Researcher: What surface of the target does this binder cover?

Modeller: Mostly a run of beta strands on holo-[acyl-carrier-protein] synthase from Streptomyces, where valine, leucine and isoleucine side chains lie among polar and charged ones.

Researcher: The target's sequence is: MSAAEALTALERAVAPLTPLTPGTPQPSGPSQPSPAAGLGVDVVDVARLRAAVVRRGDALAARLLTPVERELCWGRSARYRLLCLAGRVAAKEAVRKTLGGYGEGLGWQDVEIGRGSQGEPVPHLSERAERAFRGAGFTRLRLSISHESEVAVAIAVAD

The starting minibinder, 92 residues long, is: DEDEDVDLEVSEDLSPEDQKFAKKIMRLIRRALPPELRPAKKRVEVVPRSAKNPGPKVILNLDGVDLGGKRYNIILVLTKDGKAVMRMEEID

A model of the two together, with the target as the first chain:
Amino acid sequence: MSAAEALTALERAVAPLTPLTPGTPQPSGPSQPSPAAGLGVDVVDVARLRAAVVRRGDALAARLLTPVERELCWGRSARYRLLCLAGRVAAKEAVRKTLGGYGEGLGWQDVEIGRGSQGEPVPHLSERAERAFRGAGFTRLRLSISHESEVAVAIAVAD
Amino acid sequence: DEDEDVDLEVSEDLSPEDQKFAKKIMRLIRRALPPELRPAKKRVEVVPRSAKNPGPKVILNLDGVDLGGKRYNIILVLTKDGKAVMRMEEID
């Protein structure tokens, strides 16, 4: 399969995630979600994020970041703020992608990216994200974030 | 400098800016790769911008990746506009 054909197939197979209305519990056992891959990757365009921040300011930060993350990112220079936000957006998406169908319905507030003692990103999951994580059969989550100037990349591995 | 396990195929058709983007993306990914993915054979292709693609796309193929006791071929498509898609195909 050529690179162009693979790209086209991947773009068709991946739809943007939309928030799901919380459902009523099923009376019988639920359908099993799509298998969890245990690997997620995401890329964020800092320039597009900058434009959104200019337009929406603190409302966007409140939507995308937990209060802890806002304290880590938003009290800094504008440049630091954008990279901190971009890295966390990429990381949250990467974490959600490790879960496959188990991650459907998780939002920005369900994954919080803290800072470890050596400055490394440390993921913390909400109660419902924890349930999804364990439901997928995972016990350990690792996260790496890399960025340069106008691009942020995150890779998450669950096993 | 040169990674022993990477066969980077960068099209000479690409503008210098798109080549720089592709190399930047690969550097960022290589730095972030967990140990489980480092042994996989890596092939990288860059699709230049066109009427259908507003910016270059980096396609990373990771062949023979062991995750969770299963083996996969993984295709990652990364674009400058912030889209990242992944497909994993289990192989026996």
């Amino acid at each position: 399969m050529s690179a162009a054909e693979a790209l086209t197939a991947l773009e068709r197979a991946v739809a943007p995630l939309t928030p799901l209305t919380p459902g009523t519990p099923q009376p019988s056992g639920p359908s099993q979600p799509s298998p969890a891959a245990g690997l997620g990757v995401d890329v964020v365009d800092v320039a597009r994020l900058r434009a959104a921040v200019v337009r929406r300011g603190d409302a966007l930060a409140a939507r995308l970041l937990t209060p802890v993350e806002r304290e880590l990112c938003w009290g800094r220079s504008a440049r630091y703020r954008l990279l901190c936000l971009a890295g966390r957006v990429a990381a949250k998406e990467a974490v959600r992608k490790t879960l496959g169908g188990y991650g459907e319905g998780l939002g920005w507030q369900d994954v919080e990216i803290g800072r470890g003692s050596q400055g490394e990103p440390v993921p913390h999951l909400s109660e419902r994200a924890e349930r999804a994580f364990r439901g997928a059969g995972f016990t350990r989550l690792r996260l790496s974030i890399s960025h340069e100037s106008e691009v942020a990349v995150a890779i998450a591995v669950a096993d | 400098d040169e990674d022993e396990d990477v066969d980077l195929e960068v099209s000479e058709d690409l503008s210098p800016e798109d080549q720089k983007f592709a190399k930047k993306i690969m550097r960022l990914i290589r730095r972030a790769l967990p140990p489980e993915l480092r042994p996989a054979k890596k092939r990288v292709e860059v699709v230049p911008r066109s009427a259908k693609n507003p910016g270059p796309k980096v396609i990373l193929n990771l062949d023979g990746v062991d995750l969770g006791g299963k083996r996969y071929n993984i295709i990652l498509v990364l674009t400058k506009d912030g889209k990242a898609v992944m497909r994993m195909e289990e192989i026996d």

Modeller: Every structure and binding effect here is a computed estimate that would need confirming by experiment. Each binder mutant is compared with the template, the best design so far.

Researcher: What do V77F and M88L do together?

Modeller: Val77 and Met88 sit in binder strands 3 and 4. The starting design has no reliable placement on the target, so their partners are unknown. The mutant comes out behind in the prediction, and its placement is too uncertain to say why.

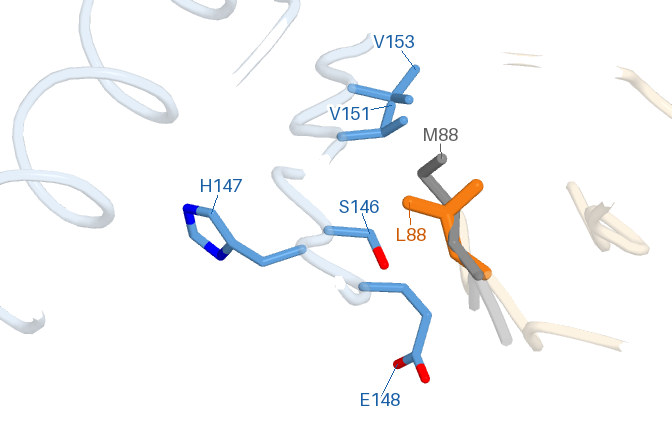
M88L near target Ser146, Glu148 and Val153, with the old binder overlaid on the new pose, the old side chain gray, the new orange and target residues blue. The close-ups each come from a single predicted structure, whose polar contacts are dashed; the description keeps to bonds found in a majority of the models.

Researcher: And K57Y?

Modeller: Lys57, in binder strand 2, has no known partner. Predicted affinity is lower with tyrosine. Trading a charge for an aromatic ring leaves the binding mode unresolved.

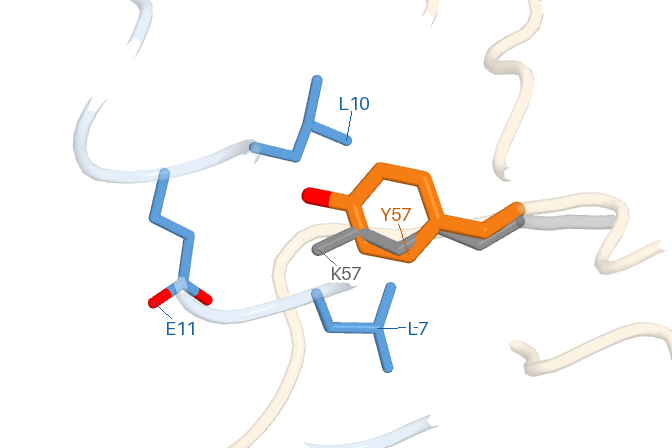
K57Y in an overlay, with target Leu7, Leu10 and Glu11.

Researcher: What about I29V with L37Q?

Modeller: Ile29 is in binder helix 1 and Leu37 in a loop, neither with assignable contacts. The pair gives a predicted loss. Both mutations remove hydrophobic surface, but there is no dependable interface to connect that to the result.

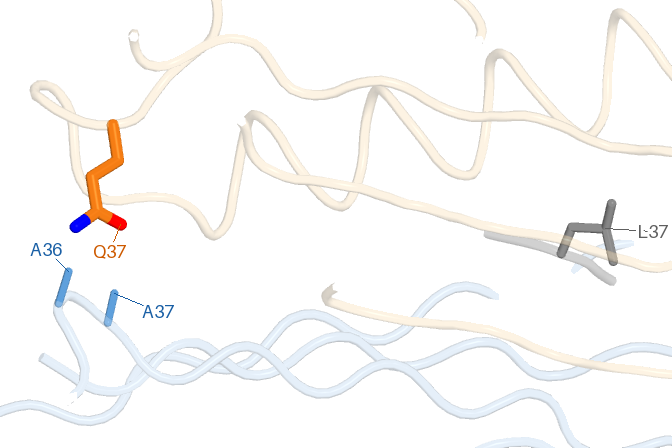
L37Q in an overlay, with target Ala36 and Ala37.

Researcher: How does A32M fare?

Modeller: It lengthens Ala32, a binder helix residue whose contacts are undefined, and comes out behind in the prediction. The complex remains too uncertain to supply a reason.

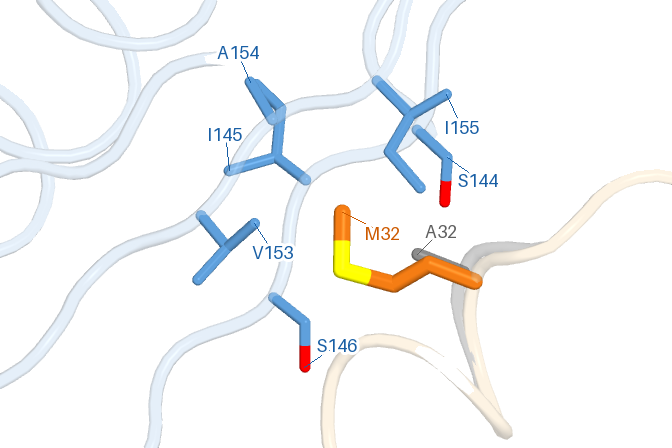
A32M with target Ser144, Ser146, Val153 and Ile155.

Researcher: And E45L?

Modeller: Glu45 lies in binder strand 1, with no established partner. Predicted affinity is about the same without its charge. The binder still finds no clear site, and the template stays.

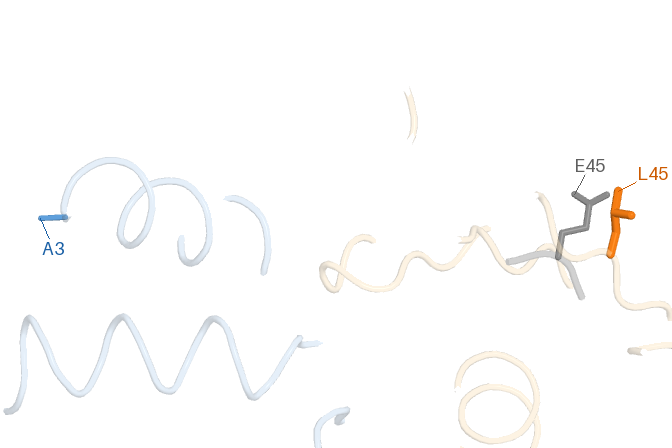
E45L with target Ala3.

Researcher: What happens with L28K and I29Y?

Modeller: Leu28 and Ile29 are hydrophobic neighbours on the binder helix, their contacts unknown. Introducing a charge and a bulky ring brings a predicted loss. With no settled pose, neither mutation can be singled out.

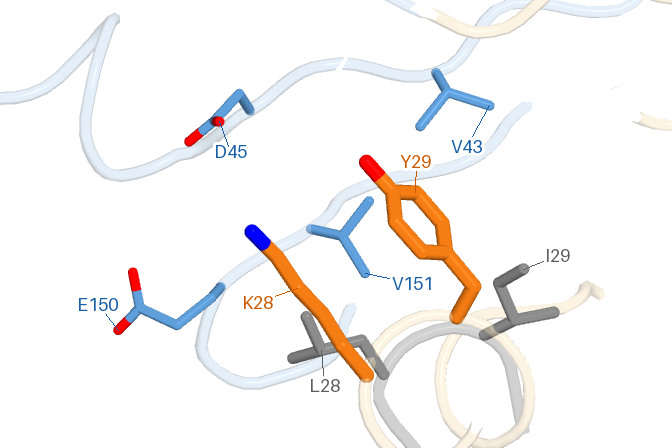
L28K and I29Y in an overlay, with target Val43, Asp45, Glu150 and Val151.

Researcher: And I74Q with R87A?

Modeller: Ile74 and Arg87, in binder strands 3 and 4, also lack defined partners. Predicted affinity is lower, and no trustworthy contacts explain it. The starting design remains the template.

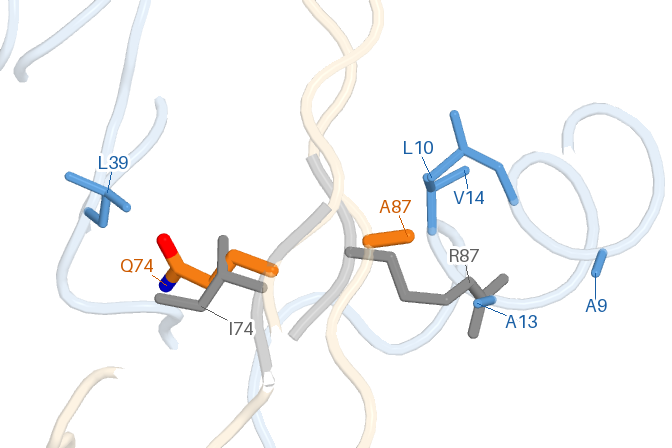
I74Q and R87A with target Leu10, Val14 and Leu39.

Researcher: What does M86Q do?

Modeller: Met86 is in binder strand 4, with no contacts to go on. Glutamine gives a large predicted gain, and this mutant becomes the template. The binder now has a defined pose, with Gln86 lying against target Leu39, Gly40, Val41 and Lys97 and hydrogen bonding to the backbone of that valine. Glutamine has roughly methionine's reach but ends in an amide, which probably fixes the binder's position by satisfying an exposed backbone group on the target strand.

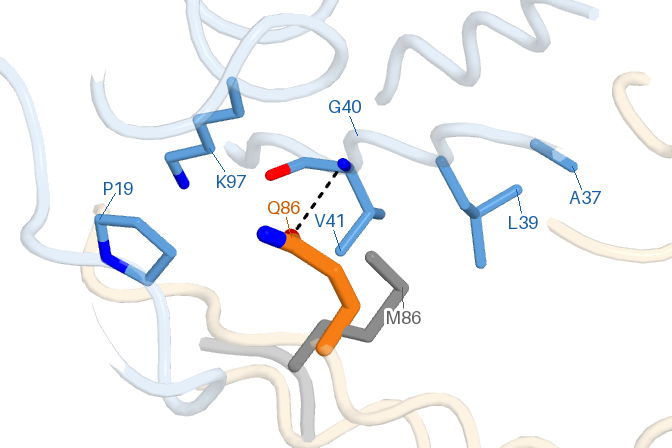
M86Q with target Leu39, Gly40, Val41 and Lys97.

Researcher: What about G68K?

Modeller: Gly68, in a binder loop, hydrogen bonds through its backbone to target Asp159. The mutant comes out far behind in the prediction. Lys68 bonds to the backbone of target Gly137 and touches target Phe138 and Asp159, but the binder shifts. Although its Gln86 gains a bond to the target's Leu39 backbone, its Leu67 leaves target Ala37 and Val157, and its Lys70 leaves target Ala36. Glycine's small size and flexibility may be what lets this loop sit close.

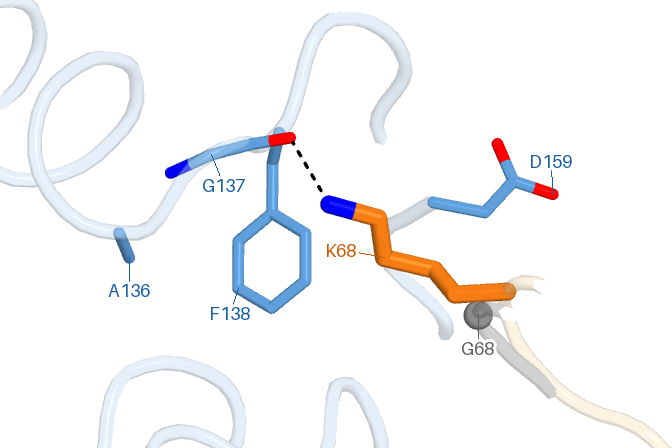
G68K in an overlay, with target Gly137, Phe138 and Asp159.

Researcher: And L28I with D81Y?

Modeller: Binder Leu28 rests against target Ser146, His147, Glu148, Val151 and Val153, with a backbone hydrogen bond to the serine. Asp81, in a binder loop, forms a salt bridge with target Arg12. The prediction is essentially unchanged, so neither mutation is kept. Ile28 retains most of the packing but loses the histidine and the hydrogen bond, Tyr81 lies against target Arg48 instead, and binder Lys24 leaves target Val151. Either the lost contacts matter little or the changes offset each other.

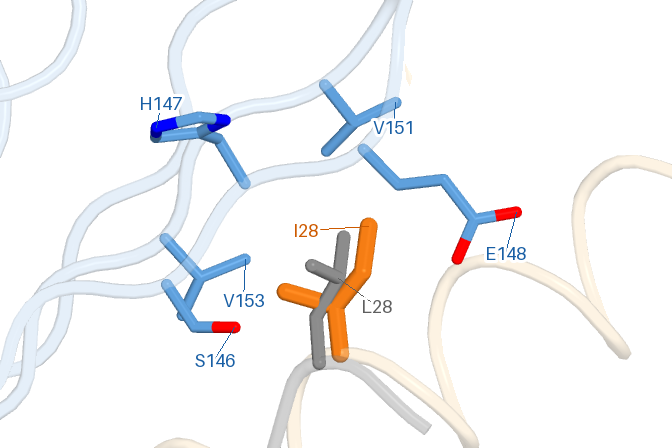
L28I with target Ser146, Glu148, Val151 and Val153.

Researcher: How does I29P fare?

Modeller: Binder Ile29 only grazes target Val153 and Ile155. Predicted affinity is far lower with proline, which makes no lasting contact. The binder moves, bringing its Glu17 onto target Arg48 and its Phe21 onto target Val43 and Val44, while its Arg27 loses a salt bridge to target Glu148 and its Leu28 leaves target Ser146. Proline lacks the backbone hydrogen that a helix needs, so it probably distorts the support for these neighbours.

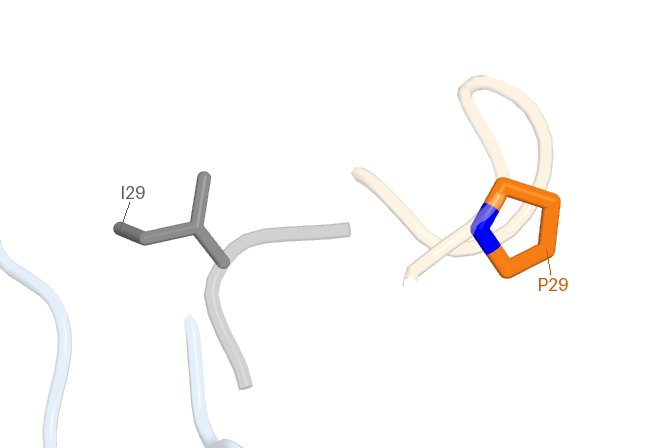
I29P in an overlay, with no target residue near enough to draw.

Researcher: What about K24A and E36R?

Modeller: Lys24 on the binder helix touches target Val151, and Glu36 in the following loop forms a salt bridge with target Arg142. The result is a large predicted loss. Ala24 merely brushes target Glu148, while Arg36 puts positive charge beside target Arg140 and Arg142. Binder Leu28, Pro34 and Met88 also lose contacts, though binder Gln86 adds a hydrogen bond. Repulsion is a likely cause, but removing the lysine could contribute.

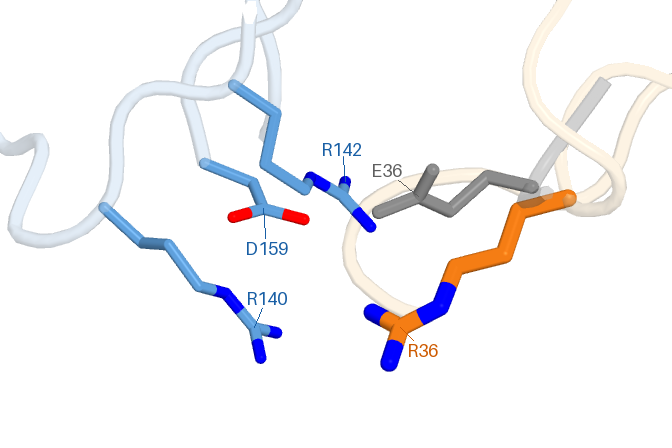
E36R with target Arg140, Arg142 and Asp159.

Researcher: And L28Y with K83W?

Modeller: Binder Leu28 occupies the patch around target Ser146 and Val153, while Lys83, in a binder loop, has no consistent partner. This mutant falls far behind in the prediction and can no longer be placed reliably. Tyrosine may be too large for that patch, though the tryptophan's effect cannot be separated.

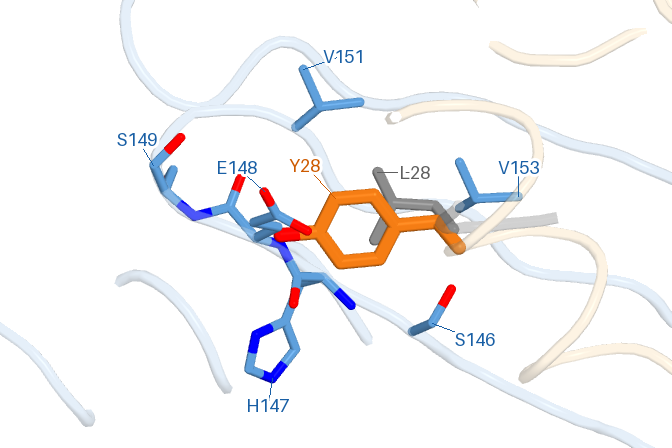
L28Y laid onto the template's pose, with target Ser146, Glu148, Val151 and Val153.

Researcher: What does K80P do?

Modeller: Lys80, in a binder loop, makes glancing contact with target Asp45. Predicted affinity holds about level, and the template stays. Pro80 touches the same residue just as lightly, and this loop presumably accommodates proline more easily than the helix does.

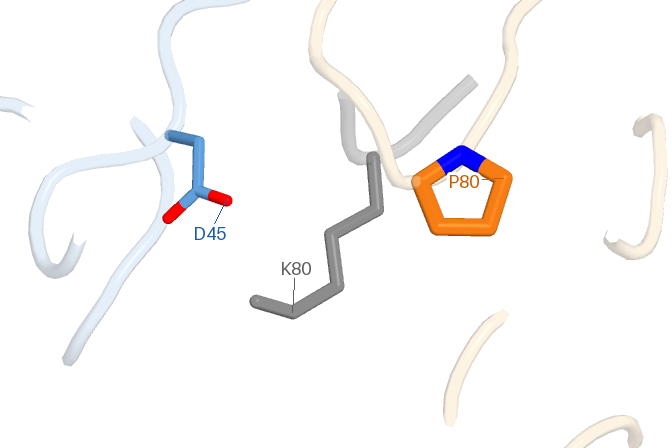
K80P with target Asp45.

Researcher: What about L28A with I29A?

Modeller: Binder Leu28 spreads over target Ser146 to Glu148, Val151 and Val153, while Ile29 beside it skims target Val153 and Ile155. The mutant comes out ahead in the prediction and becomes the template, retaining M86Q. Ala28 keeps the backbone bond to target Ser146 and the contact with target Val153, and Ala29 keeps the light touches. Along the binder helix, Ile25 now meets target Val151 in place of binder Lys24, Arg27 settles against target Glu148, and Ala32 reaches target Val153. Small, helix-favoring alanines plausibly let the helix sit closer, but the credit belongs to the pair.

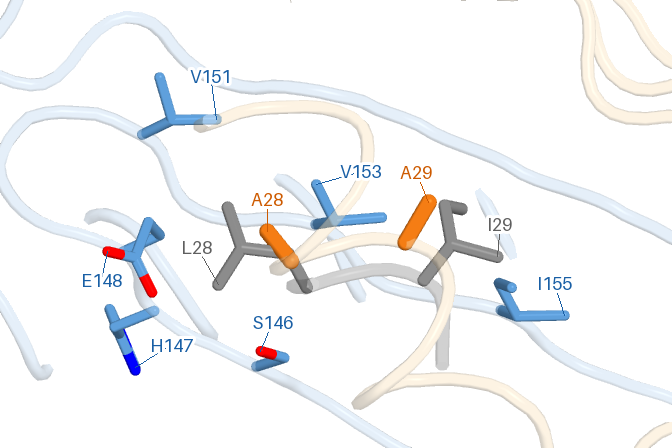
L28A and I29A with target Ser146, Val151, Val153 and Ile155.

Researcher: And I25Y with L33M?

Modeller: Ile25 on the binder helix sits against target Val43 and Val151, and Leu33 in the next loop just reaches target Ile155. Predicted affinity is lower. Both replacements keep those partners, and binder Leu37 gains target Leu39, but binder Tyr72 loses target Ala37 and binder Leu78 loses target Val41 and Val43. The larger ring may wedge the binder's strand 3 away, although the methionine could share the blame.

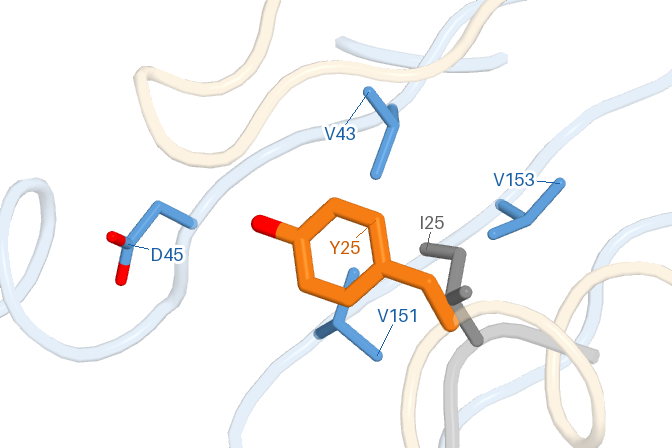
I25Y with target Val43, Asp45, Val151 and Val153.

Researcher: How do V85A and M88L fare?

Modeller: In binder strand 4, Val85 lightly touches target Val41, and Met88 covers target Ala37, Gly38 and Leu39. There is no appreciable predicted change, and the pair is not carried forward. Both replacements keep the same partners, though binder Leu78 loses target Val41. Leucine seems an adequate hydrophobic substitute in this setting.

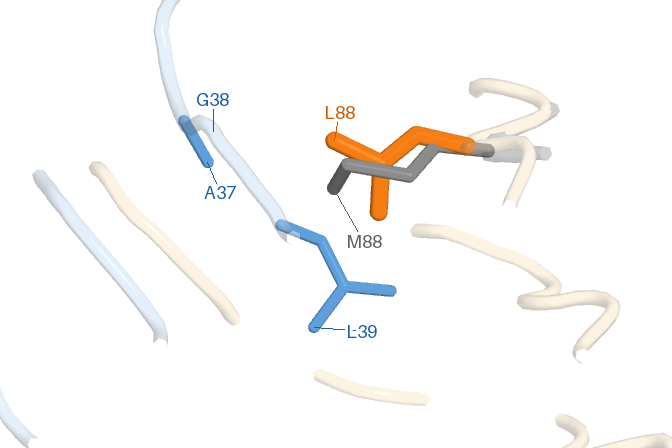
M88L with target Ala37, Gly38 and Leu39.

Researcher: And K70R?

Modeller: Lys70, in binder strand 3, leans on target Ala36. The mutant comes out about even in the prediction, leaving the template in place. Arg70 makes the same contact, which either long, positive side chain can probably supply.

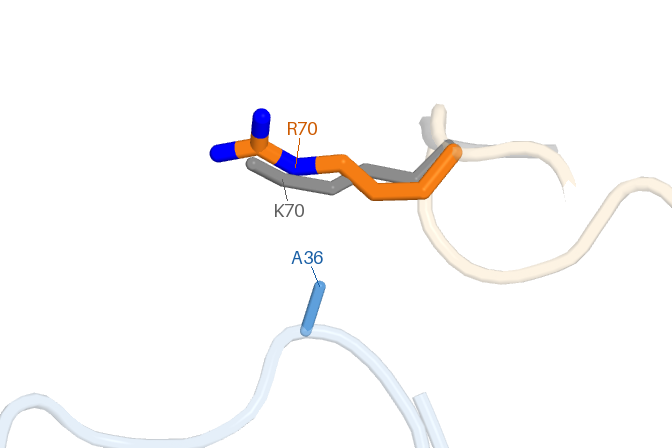
K70R with target Ala36.

Researcher: Which design is best overall?

Modeller: The one carrying L28A, I29A and M86Q, with a confidently modelled interface and a large predicted gain over the start. Its sequence is: DEDEDVDLEVSEDLSPEDQKFAKKIMRAARRALPPELRPAKKRVEVVPRSAKNPGPKVILNLDGVDLGGKRYNIILVLTKDGKAVQRMEEID

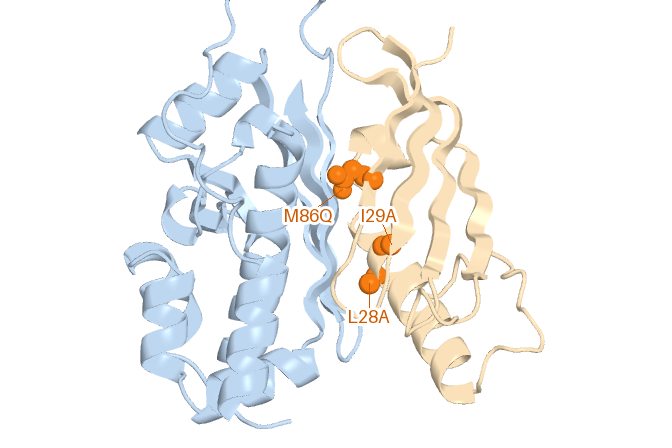
The whole final complex, with the target pale blue, the binder pale orange and the side chains changed by L28A, I29A and M86Q as orange spheres.

Researcher: So what does this target want from a binder?

Modeller: Most clearly, the predictions favor glutamine at binder position 86, bonding to the backbone of target Val41. Around it they favor hydrophobic strand residues: binder Tyr72, Ile74, Leu76, Leu78 and Met88 cover the target from Ala37 to Val43, and binder Leu67 spans target Ala37 and Val157.

On the binder helix, they favor alanines at 28 and 29 together, with Ile25, Ala32 and nearby Pro34 meeting the target's Val151, Val153, Ile155 and Val157. Complementary charges flank this packing, with binder Arg27 and Arg31 pairing with target Glu148, and binder Glu36 with target Arg142. Glycine suits binder position 68, beside target Asp159. Many of these positions are supported by modelled contacts rather than by isolated mutations.

In the binder, the predictions argue against proline at 29 and lysine at 68. Less directly, since the evidence comes from paired mutations, they also disfavor aromatic bulk at 25 or 28 and positive charge at 36.